User: A valine sits midway along a strand of my target, a bacterial DUF2493 domain-containing protein, and a 64-residue minibinder is modelled against that strand.

The target: MTETRRGGDGGGIRVAAVGHRDSADDGLAAAVRRVLATILGPDVDAQDVPHAVRGIIISSLAEGADRLLAREGLALPGVELHAVLPLPPADYCLDFATEASRVEFDTLLARAASVEVLAAPGSRNAAYANAGRKLVDRCDIVVAIWDGKPARGAGGTADVVAYARERGRPLCWIHSEDPARVVRERLDAETR

The starting binder: MTILRFPASQAKQARAELRKLEKEAGPEVEIAPEQFDELEKLAEKYGGRFELDPEDGSLTWIRP

Predicted complex (target, then binder):
């Protein structure tokens, strides 16, 4: 008897989606699509369980990469979005740059299978850091859009990647400025 | 630990439980009733249910 993955039983693979807030171009979209199709694409031939949720994108839906990953994940059959928000939606939206960004956020929330609001720590930076750790703690694999550079202050993608490495999580990251560069860490080639 | 579950139609009961958790929360957990207001809007529009985790104070709306 083998151990059943927690949180993934019947729900498929849980992908923590993170990345830089200013990263969302067409070259990244193609790379994201390829990476997510490899991780979450159908492996439904004769050995699959009955059709249900095949995969889960868990995301805070920050501007840029988070939403690119969410949109591309939702385009795959059997993939759900589960939003994990660091702050109540109205408060979180104060950090988004434009009305178009807030509309995109609302549209993604309306598509989510669930929306969780975390209890807030004492500062906004702490709330964002807490959400990042929750995503990593709850996932089977982290997919990041990242420039490969260490953090230079509070929070952000570099801190989430560092935490994922510390926790020994499988990690796949796409270089934010060179989408052909995809780095896989702690991935089993037979993870399907 | 027991996840508290409420259908969307029982928002008043879910809010009452959230207020109880707020009174019982430790100093590191801040639970605010306005968290529920925003998720109530989703529930009014789409249905579904709420889950409240009494250990960490998180509130989740779940689509039907």
């Amino acid at each position: 008897m083998t151990e059943t993955r927690r949180g993934g039983d019947g729900g498929g693979i849980r992908v923590a989606a993170v990345g830089h807030r200013d990263s969302a171009d067409d070259g990244l979209a193609a790379a994201v699509r390829r990476v997510l199709a490899t991780i979450l694409g159908p492996d439904v031939d004769a050995q699959d369980v009955p059709h249900a949720v095949r995969g889960i994108i868990i995301s805070s839906l920050a501007e840029g990469a988070d939403r690119l990953l969410a949109r591309e994940g939702l385009a795959l059959p059997g993939v759900e979005l589960h939003a994990v928000l660091p702050l109540p939606p109205a408060d979180y939206c104060l950090d988004f740059a434009t009305e178009a960004s807030r509309v995109e956020f609302d549209t993604l929330l309306a598509r989510a299978a669930s929306v969780e609001v975390l209890a807030a720590p004492g500062s906004r930076n702490a709330a964002y850091a807490n959400a990042g750790r929750k995503l990593v703690d709850r996932c089977d694999i982290v997919v990041a859009i990242w420039d490969g550079k260490p953090a230079r202050g509070a929070g952000g993608t570099a801190d989430v990647v560092a935490y994922a490495r510390e926790r020994g999580r499988p990690l796949c990251w796409i270089h934010s400025e060179d989408p052909a560069r995809v780095v896989r860490e702690r991935l089993d080639a037979e993870t399907r | 630990m027991t996840i508290l579950r409420f259908p969307a139609s029982q928002a008043k009961q879910a809010r009452a439980e959230l207020r109880k958790l707020e009174k019982e929360a430790g100093p590191e957990v801040e639970i605010a009733p306005e968290q529920f207001d925003e998720l109530e809007k989703l529930a009014e529009k789409y249905g579904g249910r709420f889950e409240l985790d009494p250990e960490d104070g998180s509130l989740t709306w779940i689509r039907p």

How do they meet?

Model: All structures and binding effects here come from computer prediction, with no laboratory measurement behind them. That valine is the target's Val117. The binder's third strand pairs with the target's, while its second helix covers Val115 and Val117. Edits always refer to the binder, and residues numbered above 64 belong to the target.

User: The first step is I62V/R63I. Ile62, on the third strand, grazes Ala113 and Ser114. Arg63, in the following loop, hydrogen-bonds to the backbone of Ala110, Ala112 and Ala113. What happens?

Model: The variant ranks far worse, with no reliable placement on the target. Isoleucine cannot make arginine's side-chain hydrogen bonds, a plausible cause, though neither edit is tried alone.

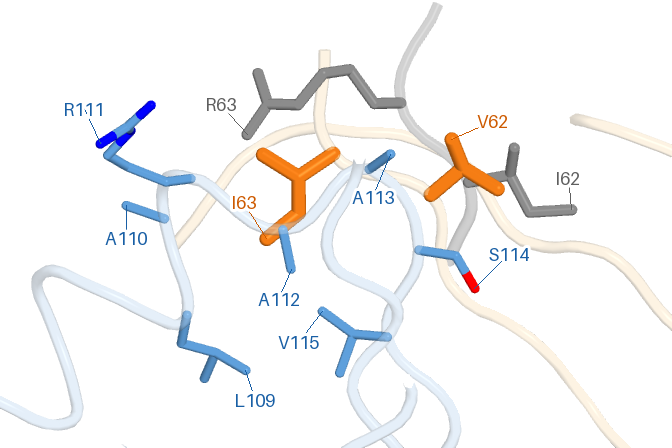
I62V/R63I near target Ala110 to Ser114, with old side chains gray, new ones orange and target residues blue. These views use one predicted model apiece and draw its polar contacts as dashes; a bond that most other predictions lack is treated as absent in the text.

User: What about L39G? Leu39, in the second helix, rests against Val115 and Val117.

Model: Predicted binding weakens sharply, and the complex becomes uncertain. Glycine probably leaves the valines uncovered and may loosen the helix.

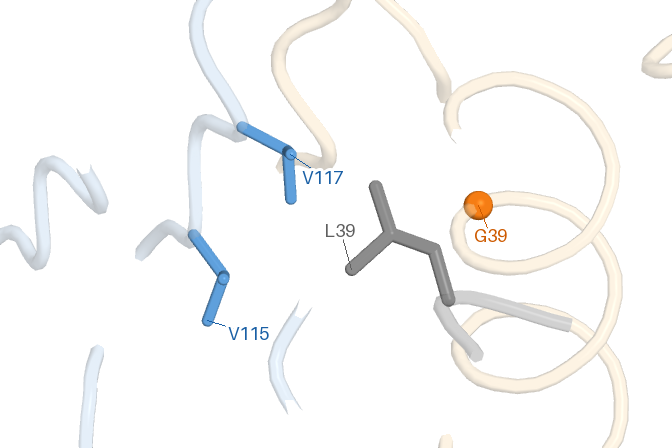
L39G beside target Val115 and Val117.

User: And L39N, at the same spot over the valines?

Model: This ranks far worse too, without a dependable pose. Asparagine is near leucine's size, but its polar amide likely suits this greasy patch poorly.

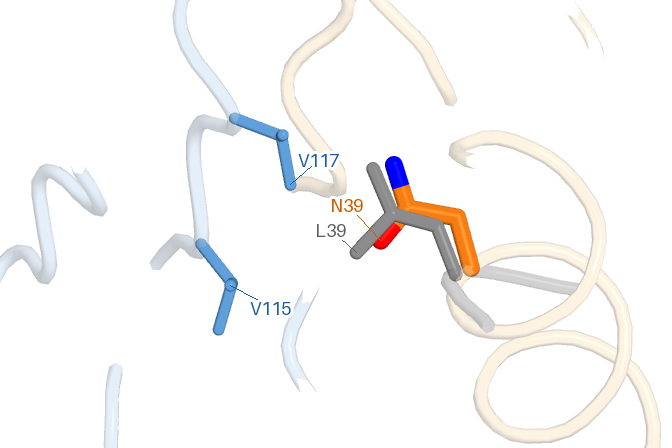
L39N, overlaid on the earlier pose, beside target Val115 and Val117.

User: Next is E30P/L59I. Glu30, in a loop, brushes Ala119 and Ala120, while Leu59 pairs its backbone with Val117.

Model: The pair is predicted to bind better and becomes the current lead. Pro30 settles against Ala120, and Ile59 keeps the backbone bond. Proline may stiffen the loop and isoleucine favors strands, so either could be responsible.

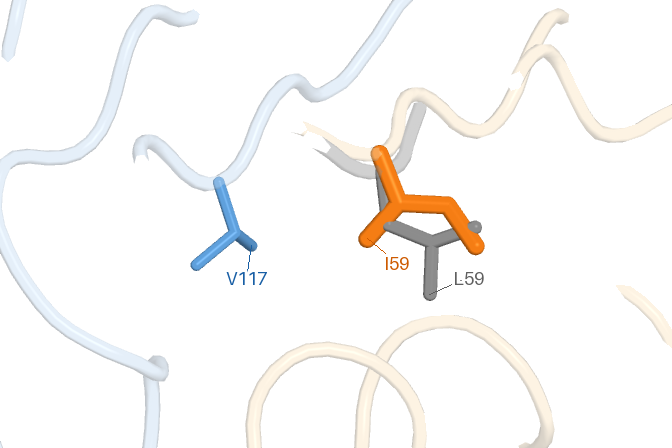
L59I opposite target Val117.

User: How does L39Y/D56N/I59L fare? Leu39 covers the valines, the loop residue Asp56 forms a salt bridge with Lys134, and Ile59 pairs with Val117.

Model: It is predicted to bind much more weakly, with no trustworthy pose. Tyrosine may crowd the valines, asparagine removes the bridging charge, and leucine undoes an earlier edit. Their shares cannot be separated.

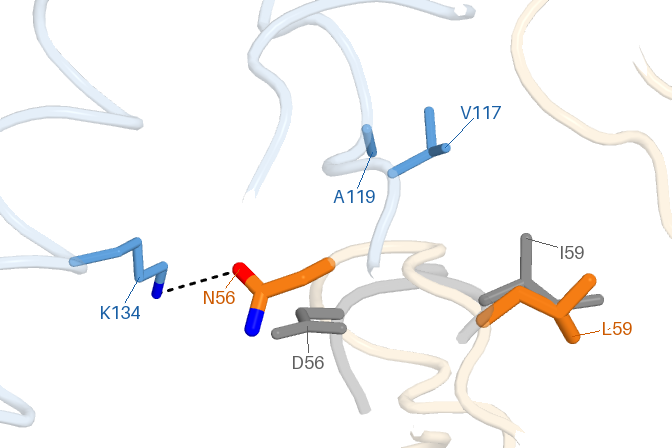
D56N and I59L near target Val117, Ala119 and Lys134.

User: Take L42Q/Y46V/D53S. In the second helix, Leu42 meets Val115 and Tyr46 meets Ala110. Asp53, on the second strand, has no lasting target contact.

Model: That ranks far worse. None of the new residues holds the target, and the binder shifts: Pro30 leaves Ala120, and Gln35 trades Val117 and Leu118 for Pro88. Losing nonpolar cover along the helix is a likely contributor.

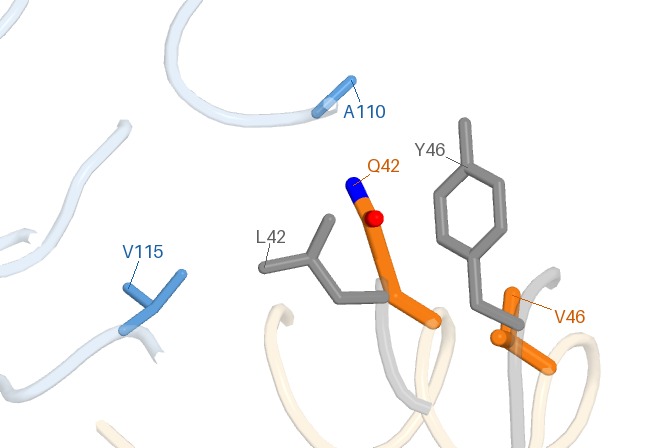
L42Q and Y46V near target Ala110 and Val115.

User: What if L39F alone replaces the leucine over the valines?

Model: The edit is predicted to weaken binding greatly. Phe39 still reaches both valines, and Pro30 and Gln35 pick up contacts. However, Leu42 loses Val115, and the hydrogen bonds from Gln35 to Leu118 and Ser58 to Glu116 disappear. The ring seems to disturb its neighbors, suggesting that shape matters alongside hydrophobicity.

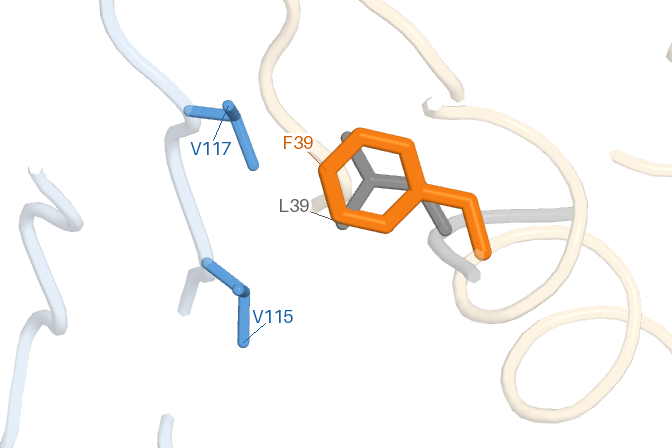
L39F beside target Val115 and Val117.

User: Now E51F/S58V. Glu51, on the second strand, skims the target's Arg6. Ser58, on the third, hydrogen-bonds to Glu116 and touches Leu118.

Model: Its ranking is far worse. Phe51 finds no stable contact, and Val58 only leans on Glu116. Losing the serine hydroxyl may be costly, although E51F could contribute.

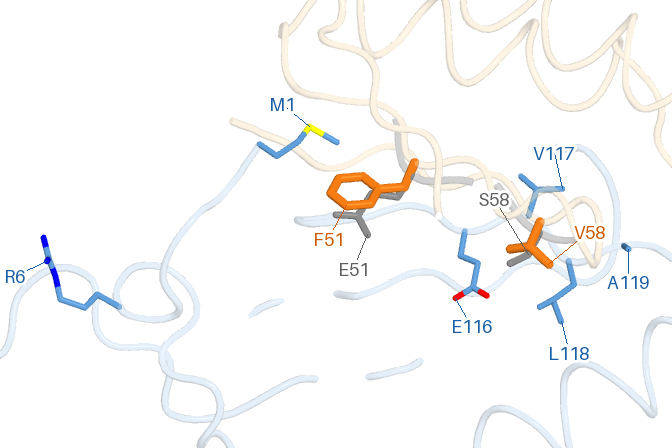
E51F/S58V near target Arg6, Glu116 and Leu118.

User: And S58Q/I59Y? These are the strand residues bonded to Glu116 and Val117.

Model: The variant is predicted to bind far worse and cannot be placed with confidence. Both side chains grow, which may obstruct the strand pairing.

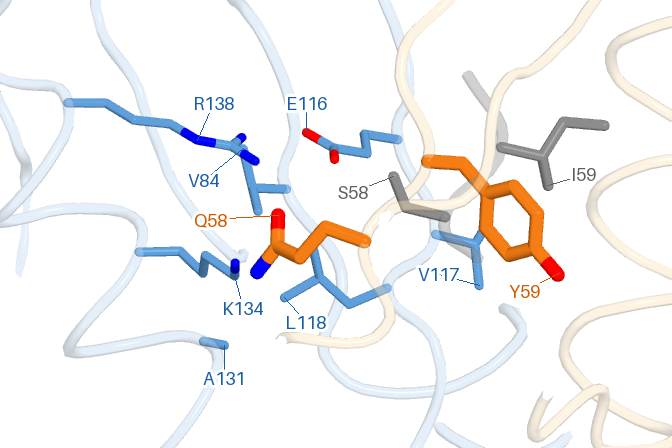
S58Q/I59Y, overlaid on the earlier pose, near target Glu116, Val117 and Leu118.

User: Consider E34Q/L39F/E51H. Glu34, in the second helix, lightly touches Pro88, Leu39 lies over the valines, and Glu51 skims the target's Arg6.

Model: It ranks far worse, and the pose is unresolved. L39F already causes a large drop alone, so this says little about the other edits.

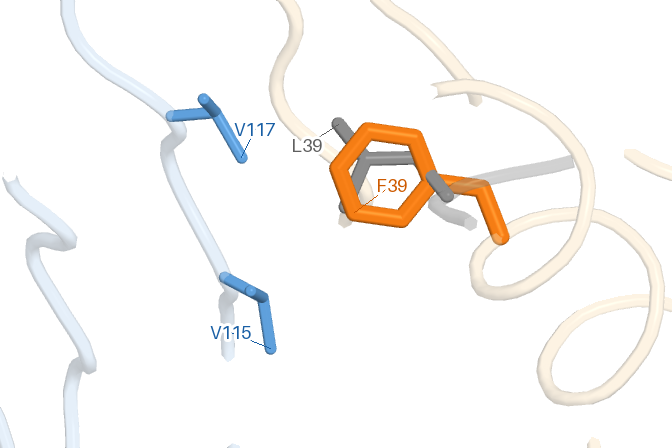
L39F next to target Val115 and Val117.

User: What does Q35M do? Gln35, in the second helix, lies against Val117 and hydrogen-bonds to the backbone of Val117 and Leu118.

Model: It is predicted to strengthen binding and joins the current lead. Met35 gives up those bonds but contacts Val117 and Ala119, and Pro30 gains Ala119 too. A long, flexible, nonpolar side chain apparently suits this surface better than an amide.

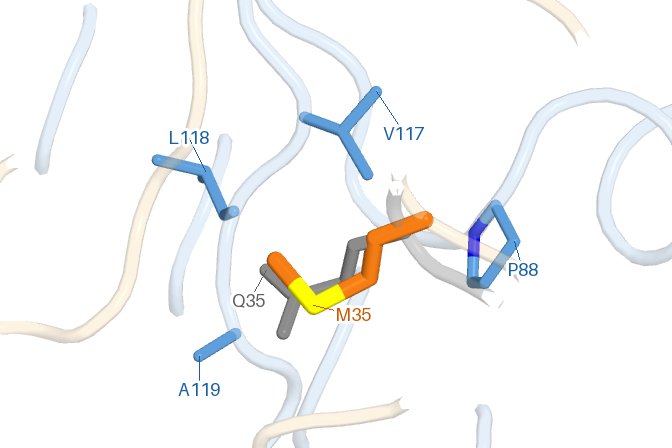
Q35M near target Val117, Leu118 and Ala119.

User: Then E17A/A25R/A32T. Glu17 and Ala25 are in the first helix and Ala32 is in a loop, all without persistent target contacts.

Model: The variant ranks better, so all three edits carry forward. Thr32 just reaches Pro88, and the others stay off the target. The contacts do not explain the gain.

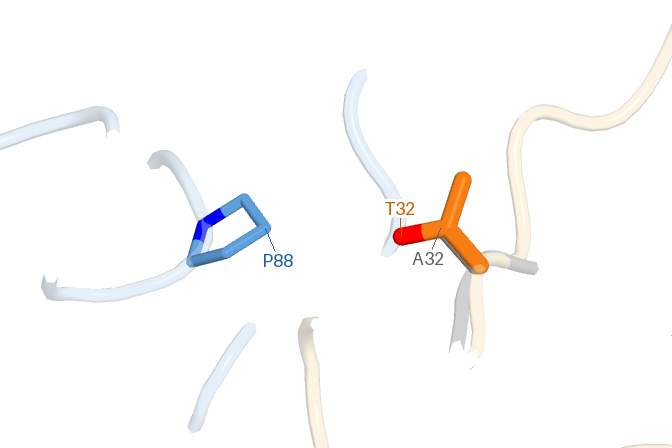
A32T near target Pro88.

User: How about T60I? Thr60, on the third strand, sits against Glu116.

Model: It ranks about the same, and the current lead keeps threonine. Ile60 retains Glu116 and adds the target's Arg6. Both residues branch near the backbone, which may let them serve the strand equally well.

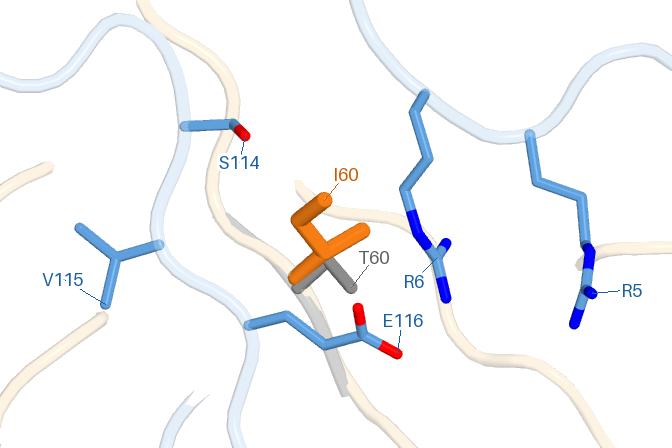
T60I near target Arg6 and Glu116.

User: What follows from M35T, where Met35 spans Val117 and Ala119?

Model: Predicted binding is much weaker. Thr35 touches Pro88 and Val117 but misses Ala119, the binder moves, and Glu34 loses Pro88. Threonine is probably too short, and it is less suited to a helix.

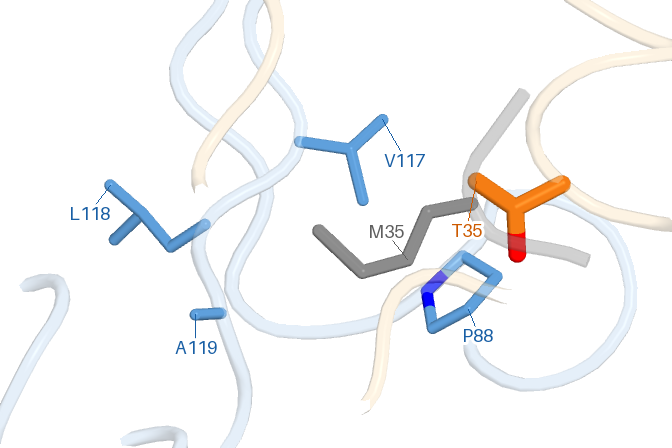
M35T near target Pro88, Val117 and Ala119.

User: And T32V/L39V/S58T? Thr32 grazes Pro88, Leu39 covers both valines, and Ser58 bonds to Glu116 beside Leu118.

Model: This one ranks worse. Val32 still grazes Pro88, but Val39 reaches only Val115. Thr58 touches Glu116 and Leu118 without the hydrogen bond, despite its hydroxyl. Either loss could account for the decline.

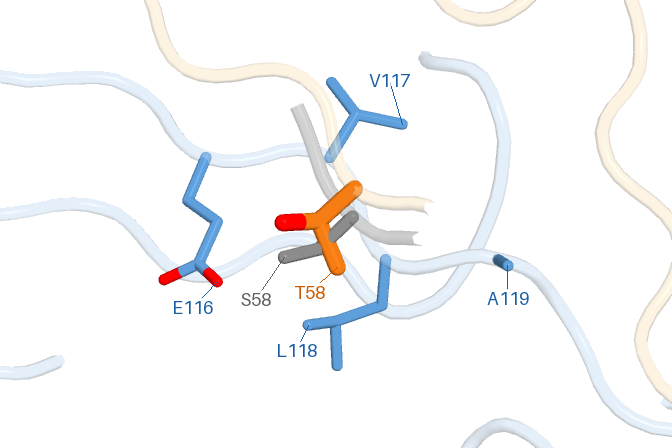
S58T near target Glu116 and Leu118.

User: Which design comes out best overall?

Model: The one carrying E17A/A25R/E30P/A32T/Q35M/L59I. It ranks far better than the start, with a confidently predicted interface.

Its sequence: MTILRFPASQAKQARAALRKLEKERGPEVPITPEMFDELEKLAEKYGGRFELDPEDGSITWIRP

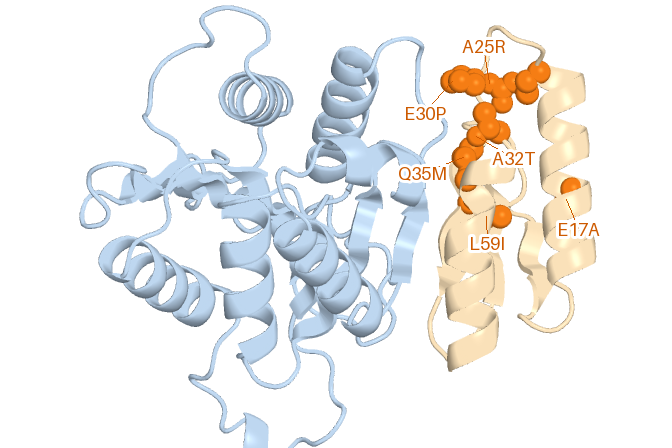
The final complex, with the target pale blue, the binder pale orange and changed side chains as orange spheres.

User: So what does this target want from a binder?

Model: The predictions favor a paired strand with closely fitted nonpolar cover beside it. Binder Ile59 and Trp61 bond to the backbone of Val117 and Val115, while Leu39, Leu42 and Met35 cover those valines. Position 39 does best with leucine, since smaller, polar and aromatic replacements all appear in worse designs. Position 35 favors a long nonpolar side chain that reaches Ala119, and position 60 accepts threonine or isoleucine.

Around that core, the predictions favor keeping Pro30 against Ala119 and Ala120, Ser58 bonded to Glu116, Asp56 paired with Lys134, and Arg63 bonded to the backbone near Ala110. That evidence is less direct, because these positions change only alongside others. The edits to avoid are those that uncover or crowd the valines, enlarge positions 58 and 59 together, or strip away those polar anchors.